Designing a minibinder against a bacterial glutaredoxin

A tryptophan stands out on the surface of our target, a bacterial glutaredoxin. It sits in a loop beside a proline, in a site that also offers a strand edge and several charged side chains.

The target sequence is: MSDVQQRIDQLVKSHDIVLFMKGTASFPMCGFSGRAVQILKACGVDPKSVVTVNVLDDPEIRQGIKEYSNWPTIPQLYVRGEFIGGSDIMMEMYESGELQRLLGTPTA

Our 89-residue minibinder starts as: ESEYARWVRRQRRNFRDSPAVQRQLDKVESVLAQIDRVIQKHGVDEDYLADSPLEIELHEEQDRLLRLLLRYIRRHPERRKLLGRRFIR

Folding the sequences together gives this model.
């Protein structure tokens, strides 16, 4: 396992909620990353409990996260060390209530 | 060769027995080729295309692909590892 793969593995396993995205929660740099942030907000997640990783700031992480998940696009949501999906999966799970149950927040 | 192209090639190999997946991979690859042409012709990086019609189309075709892959795995649960060990679905 490469050094970057170990860094990613440690990060996603050390925090309850990790979102790899383009930009930051306050200033998303693409619409899909912005949607992911809005979905988490709609779930009622405490913003302080979400670790966001701006892949635009770290080319090694940007490349590595796609290999780590075997998934080619950003954003990527991890909950308790498991890859959940990107913004489209997050929206589907939000609409069904599955995402809120996974995150431990009240269903809307 | 880009990481996305390598990813597509793996899916072609892994899901060789599904014509529907192969046809959807053709669509994803077609959009990727258009994106690559723009990147090379104009000397820009992929982030220049954020929120462009091509990026939106890529994500739409990728989502369609995912639905086909999930349907395939539901019918072939012993092959779940083909999506990657990190997927919980």
């Amino acid at each position: 396992m490469s050094d970057v793969q170990q860094r990613i593995d440690q990060l996603v396993k050390s925090h309850d909620i990790v979102l790899f995205m383009k930009g930051t929660a306050s200033f998303p740099m693409c619409g899909f990353s912005g949607r992911a942030v809005q979905i988490l907000k709609a779930c009622g997640v405490d913003p302080k409990s979400v670790v966001t990783v701006n892949v635009l700031d770290d080319p090694e992480i940007r490349q590595g996260i796609k290999e780590y998940s075997n998934w080619p696009t950003i954003p990527q949501l991890y909950v308790r060390g498991e890859f959940i999906g990107g913004s489209d999966i997050m929206m589907e799970m939000y609409e069904s209530g599955e995402l809120q149950r996974l995150l431990g927040t009240p269903t809307a | 060769e880009s990481e996305y192209a390598r990813w597509v090639r793996r899916q072609r190999r892994n899901f060789r027995d599904s014509p529907a997946v192969q046809r959807q991979l053709d669509k994803v690859e077609s959009v990727l080729a258009q994106i690559d042409r723009v990147i090379q012709k104009h000397g820009v990086d992929e982030d220049y295309l954020a929120d462009s019609p091509l990026e939106i189309e890529l994500h739409e075709e990728q989502d369609r692909l995912l639905r086909l892959l999930l349907r395939y795995i539901r019918r072939h649960p012993e092959r779940r590892k083909l999506l990657g060990r990190r997927f919980i679905r």

Every structure here is computed, and every effect reflects how a model rates the predicted interface, so nothing is measured. Mutations are always in the binder, and each mutant is compared with the parent sequence, meaning the best design so far.

What happens to binding in the mutant carrying D63A, L66Q and R86W?

Prediction: It likely goes up a great deal. In the binder's third helix, A63 keeps touching target D88 without placing a negative charge beside it. Q66 lies against target W71 and I89 as leucine does, but adds a hydrogen bond to the backbone of target I84. In the binder's tail, W86 gives up arginine's salt bridge to target D9 and settles against target W71 and F83. Each change is plausible, but their contributions cannot be separated. All three enter the parent sequence.

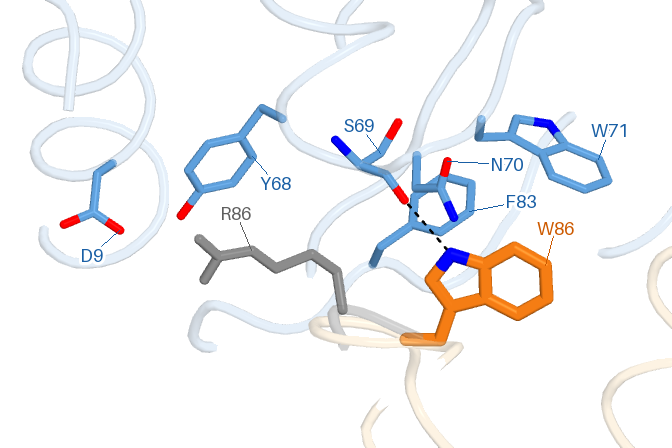
R86W with target D9, Y68, S69, N70, W71 and F83, the old side chain in gray, the new in orange and the target's residues in blue. These views use one predicted model apiece and draw its polar contacts as dashes; some don't hold up in repeat predictions, and the text doesn't count them.

Can you tell me whether the W86G, F87V mutant loses or gains affinity?

Prediction: It is expected to lose heavily. Glycine has no side chain to lay against target W71 and F83. Valine touches target F83 but gives up phenylalanine's contacts with target E82, I84 and L102. The tail probably needs more bulk to cover this surface, and we keep the parent sequence.

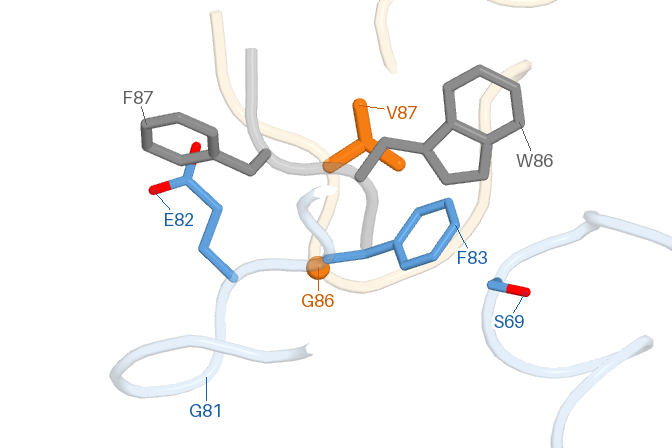
W86G and F87V with target S69, G81, E82 and F83, the old binder laid onto the new pose.

Would Y4R hurt how this binder sticks to the target?

Prediction: No, it should help, actually. Y4, in the binder's first helix, rests on target P72 and T73, whereas arginine finds no lasting partner. Binder L65 picks up a contact with target W71, but the contacts do not really explain the gain. Y4R is carried forward.

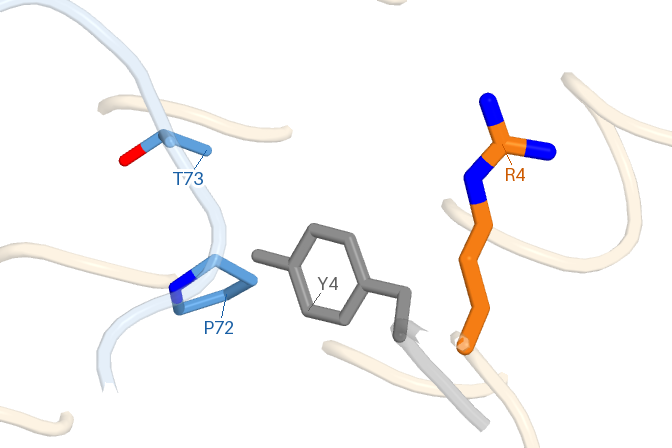
Y4R with target P72 and T73.

Would the binder bind better or worse after Q62L?

Prediction: Better, as modelled. Glutamine at this third-helix position meets target W71 and P72, and leucine keeps both while reaching target T73. A nonpolar side chain probably suits those two rings better than an amide does. Although binder E55 loses its salt bridge to target K22, Q62L joins the parent sequence.

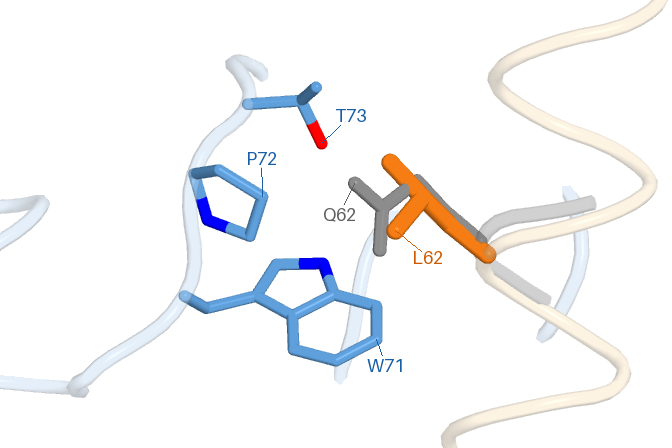
Q62L with target W71, P72 and T73.

What happens to binding when E46I and E55D come together?

Prediction: It likely goes down. E46, in a binder loop, forms salt bridges with target R62 and K66, which isoleucine cannot do. In the third helix, the shorter D55 hardly reaches target F32. Either loss could matter, and neither mutation is kept.

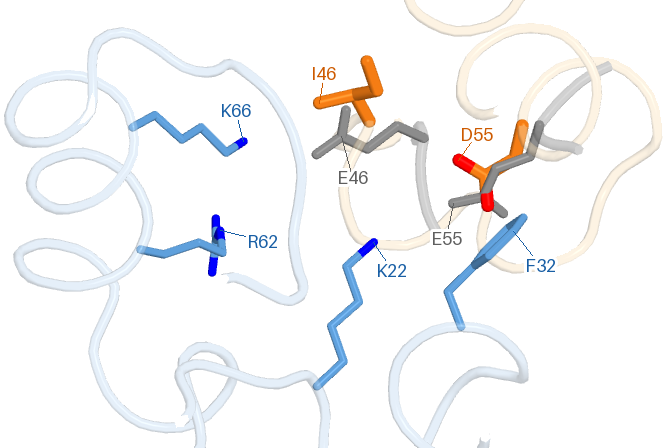
E46I and E55D with target K22, F32, R62 and K66.

Does the E55M, Q66L mutant lose or gain affinity relative to the parent sequence?

Prediction: A large loss is computed. The model cannot place this binder reliably, so we have no new contacts to read. Leucine cannot make Q66's side-chain hydrogen bond to the backbone of target I84, which is one possible cause, and methionine removes a charge. The parent sequence stays.

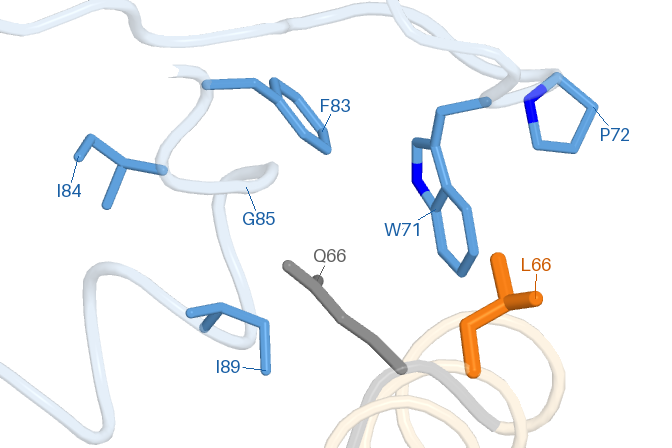
Q66L with target W71, P72, F83, I84, G85 and I89, the mutant laid onto the earlier design's pose.

Would E55R hurt the binder's hold on the target?

Prediction: Yes, it is predicted to hurt. Arginine still leans on target F32, but it brings a positive charge close to target K22, so repulsion is a reasonable inference. Binder E46 also loses its salt bridge to target K66. We retain glutamate.

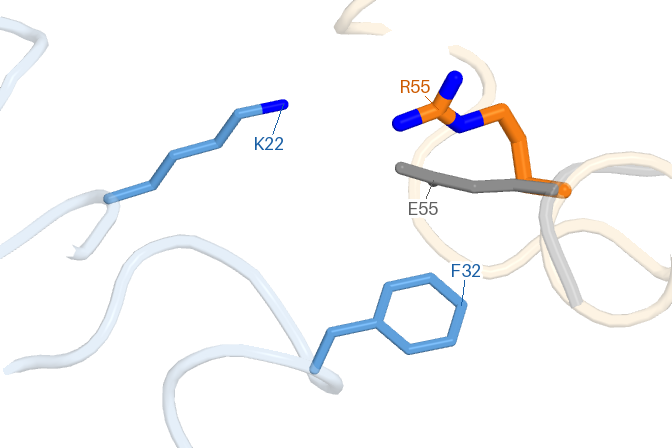
E55R with target K22 and F32.

Would binding be better or worse after R89M?

Prediction: Neither, it should be similar. At the binder's C-terminus, arginine touches target M93 and pairs with target E98, while methionine only grazes E98. A salt bridge at a chain end may be worth little, since such ends tend to be mobile and exposed to water. R89 stays.

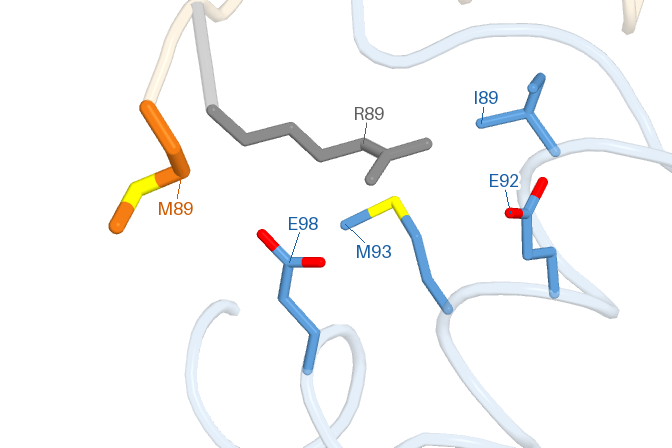
R89M with target I89, E92, M93 and E98.

What happens to binding in the R85W mutant?

Prediction: It likely falls sharply. R85, in the binder's tail, makes a salt bridge to target D9, a hydrogen bond to target Y68 and a backbone hydrogen bond with target F83. Tryptophan merely rests against Y68. Those polar links probably help position the tail, and added ring surface does not appear to replace them. The mutation is dropped.

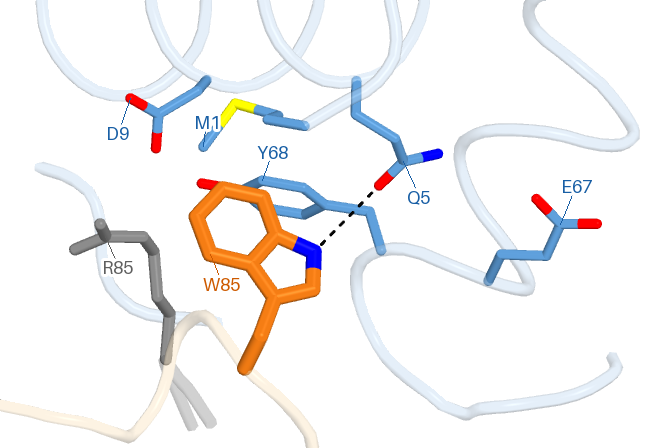
R85W with target M1, Q5, D9, E67 and Y68, the old binder laid onto the new pose.

Could you tell me whether Q66L with F87R loses or gains affinity?

Prediction: It loses a great deal in the model. L66 stays against target W71 and I89 but lacks the bond to the backbone of target I84. R87 gains salt bridges to target E82 and E98 while losing touch with target L102. The new charge pairs apparently fail to cover the losses, though we cannot divide the blame. Neither mutation is kept.

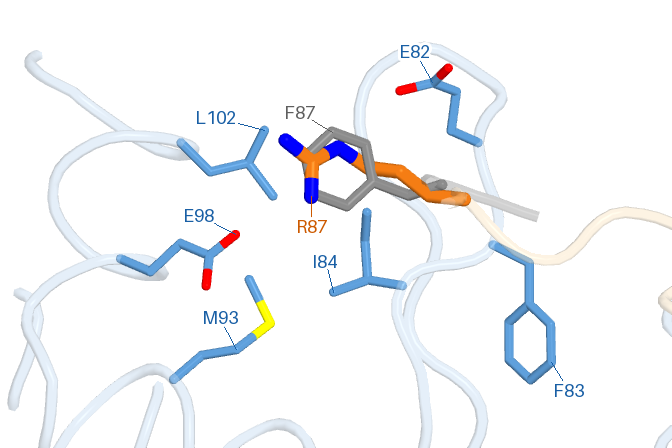
F87R with target E82, F83, I84, M93, E98 and L102.

Would I56Q, L62K and R67K together hurt how the binder sticks?

Prediction: Yes, they are predicted to hurt badly. In the parent sequence's third helix, I56 touches target F32, L62 covers target W71, P72 and T73, and R67 pairs with target E92. The mutant yields no trustworthy arrangement to compare. Putting polar or charged groups at two nonpolar contacts is a plausible cause, but no mutation is tested alone. All three are set aside.

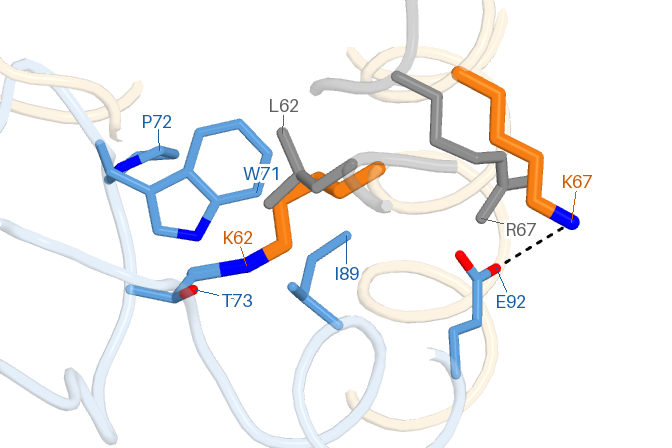
L62K and R67K with target W71, P72, T73, I89 and E92.

Would the binder bind better or worse after W86M?

Prediction: Much worse, as modelled. Methionine still reaches target W71 and touches target N70, but tryptophan's contact with target F83 disappears, as does binder Q66's hydrogen bond to target I84. This mutant isolates position 86, and it suggests that the broad indole ring matters because it spans target W71 and F83. W86 stays.

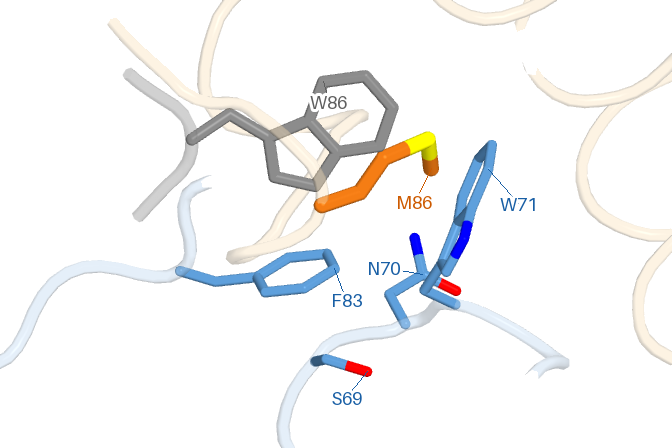
W86M with target S69, N70, W71 and F83, the old binder laid onto the new pose.

What happens to binding in the Q40E, E60R mutant?

Prediction: It likely goes up. Position 40, in the binder's second helix, has no persistent target contact either way, and position 60, in the third, only brushes target D88. A positive charge may be more welcome near that aspartate. Elsewhere, binder R80 gains a salt bridge to target E82, and the backbone of binder L82 bonds to target N70. The direct contacts leave the cause unsettled, and both mutations enter the parent sequence.

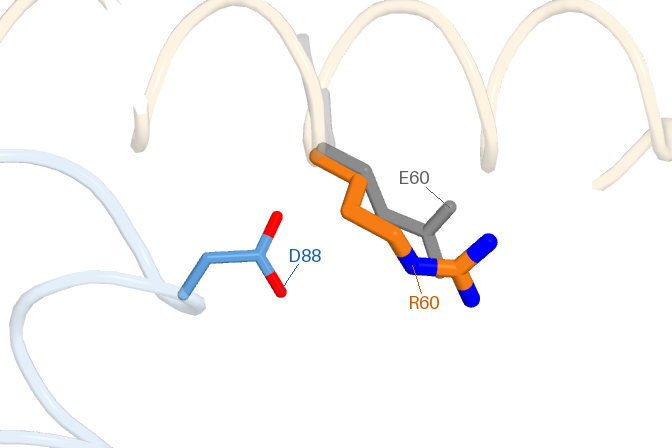
E60R with target D88.

Does the E55H mutant lose or gain affinity?

Prediction: It is expected to lose affinity. Histidine lies against target F32 just as glutamate does, so that contact explains little. Glutamate's charge may be useful near target K22 even without a steady salt bridge. As with E55R, binder E46 also loses its pairing with target K66. E55 is retained.

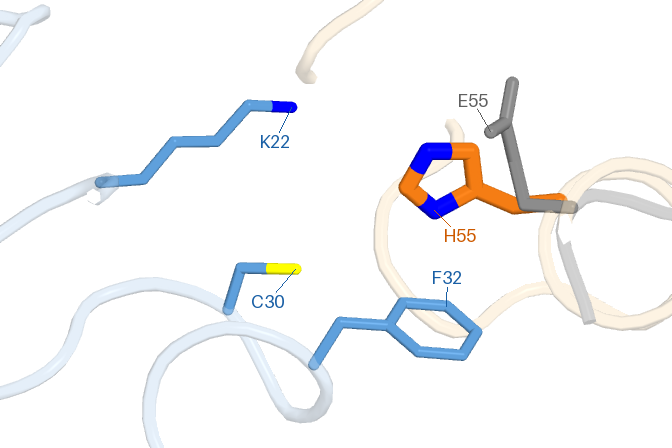
E55H with target K22, C30 and F32.

Would D17N, H59N and Q66L hurt binding?

Prediction: Yes, severe harm is predicted. Binder D17 lies in a loop with no regular target partner, H59 in the third helix touches target F32 and T73, and Q66 bonds to the backbone of target I84. The mutant's placement is too uncertain to interpret, so the latter two changes are only suspects. We keep the parent sequence.

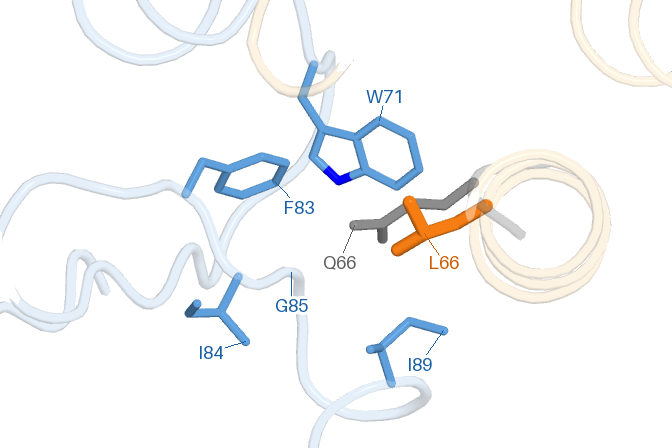
Q66L with target W71, F83, I84, G85 and I89.

Would the binder do better or worse with Q66L, W86F and F87R?

Prediction: Far worse, by the computed ranking. L66 again lacks the hydrogen bond to target I84. F86 meets target F83 and I84 but loses target W71 and the bond to the backbone of target S69. R87 again trades target L102 for salt bridges to target E82 and E98. Any of these could contribute, and none is carried forward.

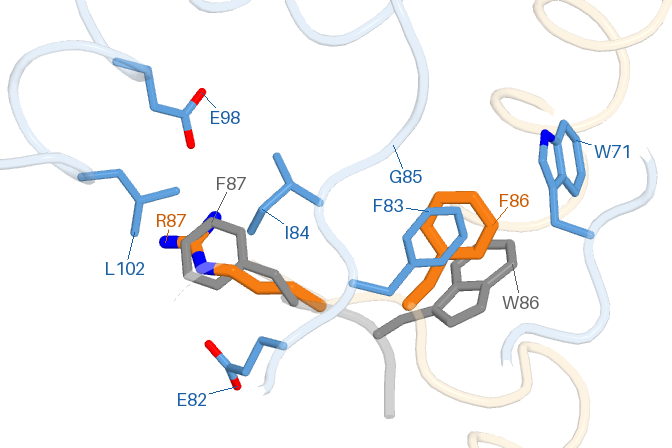
F87R and W86F with target W71, E82, F83, I84, G85, E98 and L102.

The best design of the series carries Y4R, Q40E, E60R, Q62L, D63A, L66Q and R86W. Its modelled interface is confident, and it is predicted to bind far better than the start.

Its sequence is: ESERARWVRRQRRNFRDSPAVQRQLDKVESVLAQIDRVIEKHGVDEDYLADSPLEIELHRELARLQRLLLRYIRRHPERRKLLGRWFIR

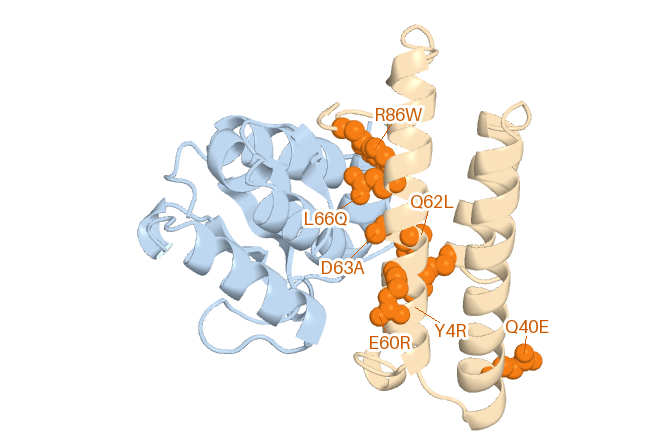
The whole final complex, with the target in pale blue, the binder in pale orange and the side chains that differ from the start as orange spheres.

So what does this target want from a binder? The predictions favor surrounding target W71 with a leucine at binder position 62, a tryptophan at 86 that also reaches target F83, and a glutamine at 66 that bonds to the target's strand backbone. Every mutant that returns 66 to leucine fares much worse, though always alongside other mutations. In the binder's tail, they favor arginine over tryptophan at 85 and, on evidence from combined mutations, phenylalanine at 87, while 89 tolerates methionine.

Near target F32 and K22, glutamate at binder position 55 ranks above arginine and histidine. Combined mutations also lend support to keeping binder I56 and H59 against target F32, an acid at 46 facing target R62 and K66, and no acid at 60 or 63 near target D88. Arginine is preferred to tyrosine at binder position 4, for unclear reasons. The predictions argue against shrinking the tail's aromatic side chains, putting polar groups on the nonpolar contacts, and counting on new salt bridges to make up for lost packing and hydrogen bonds.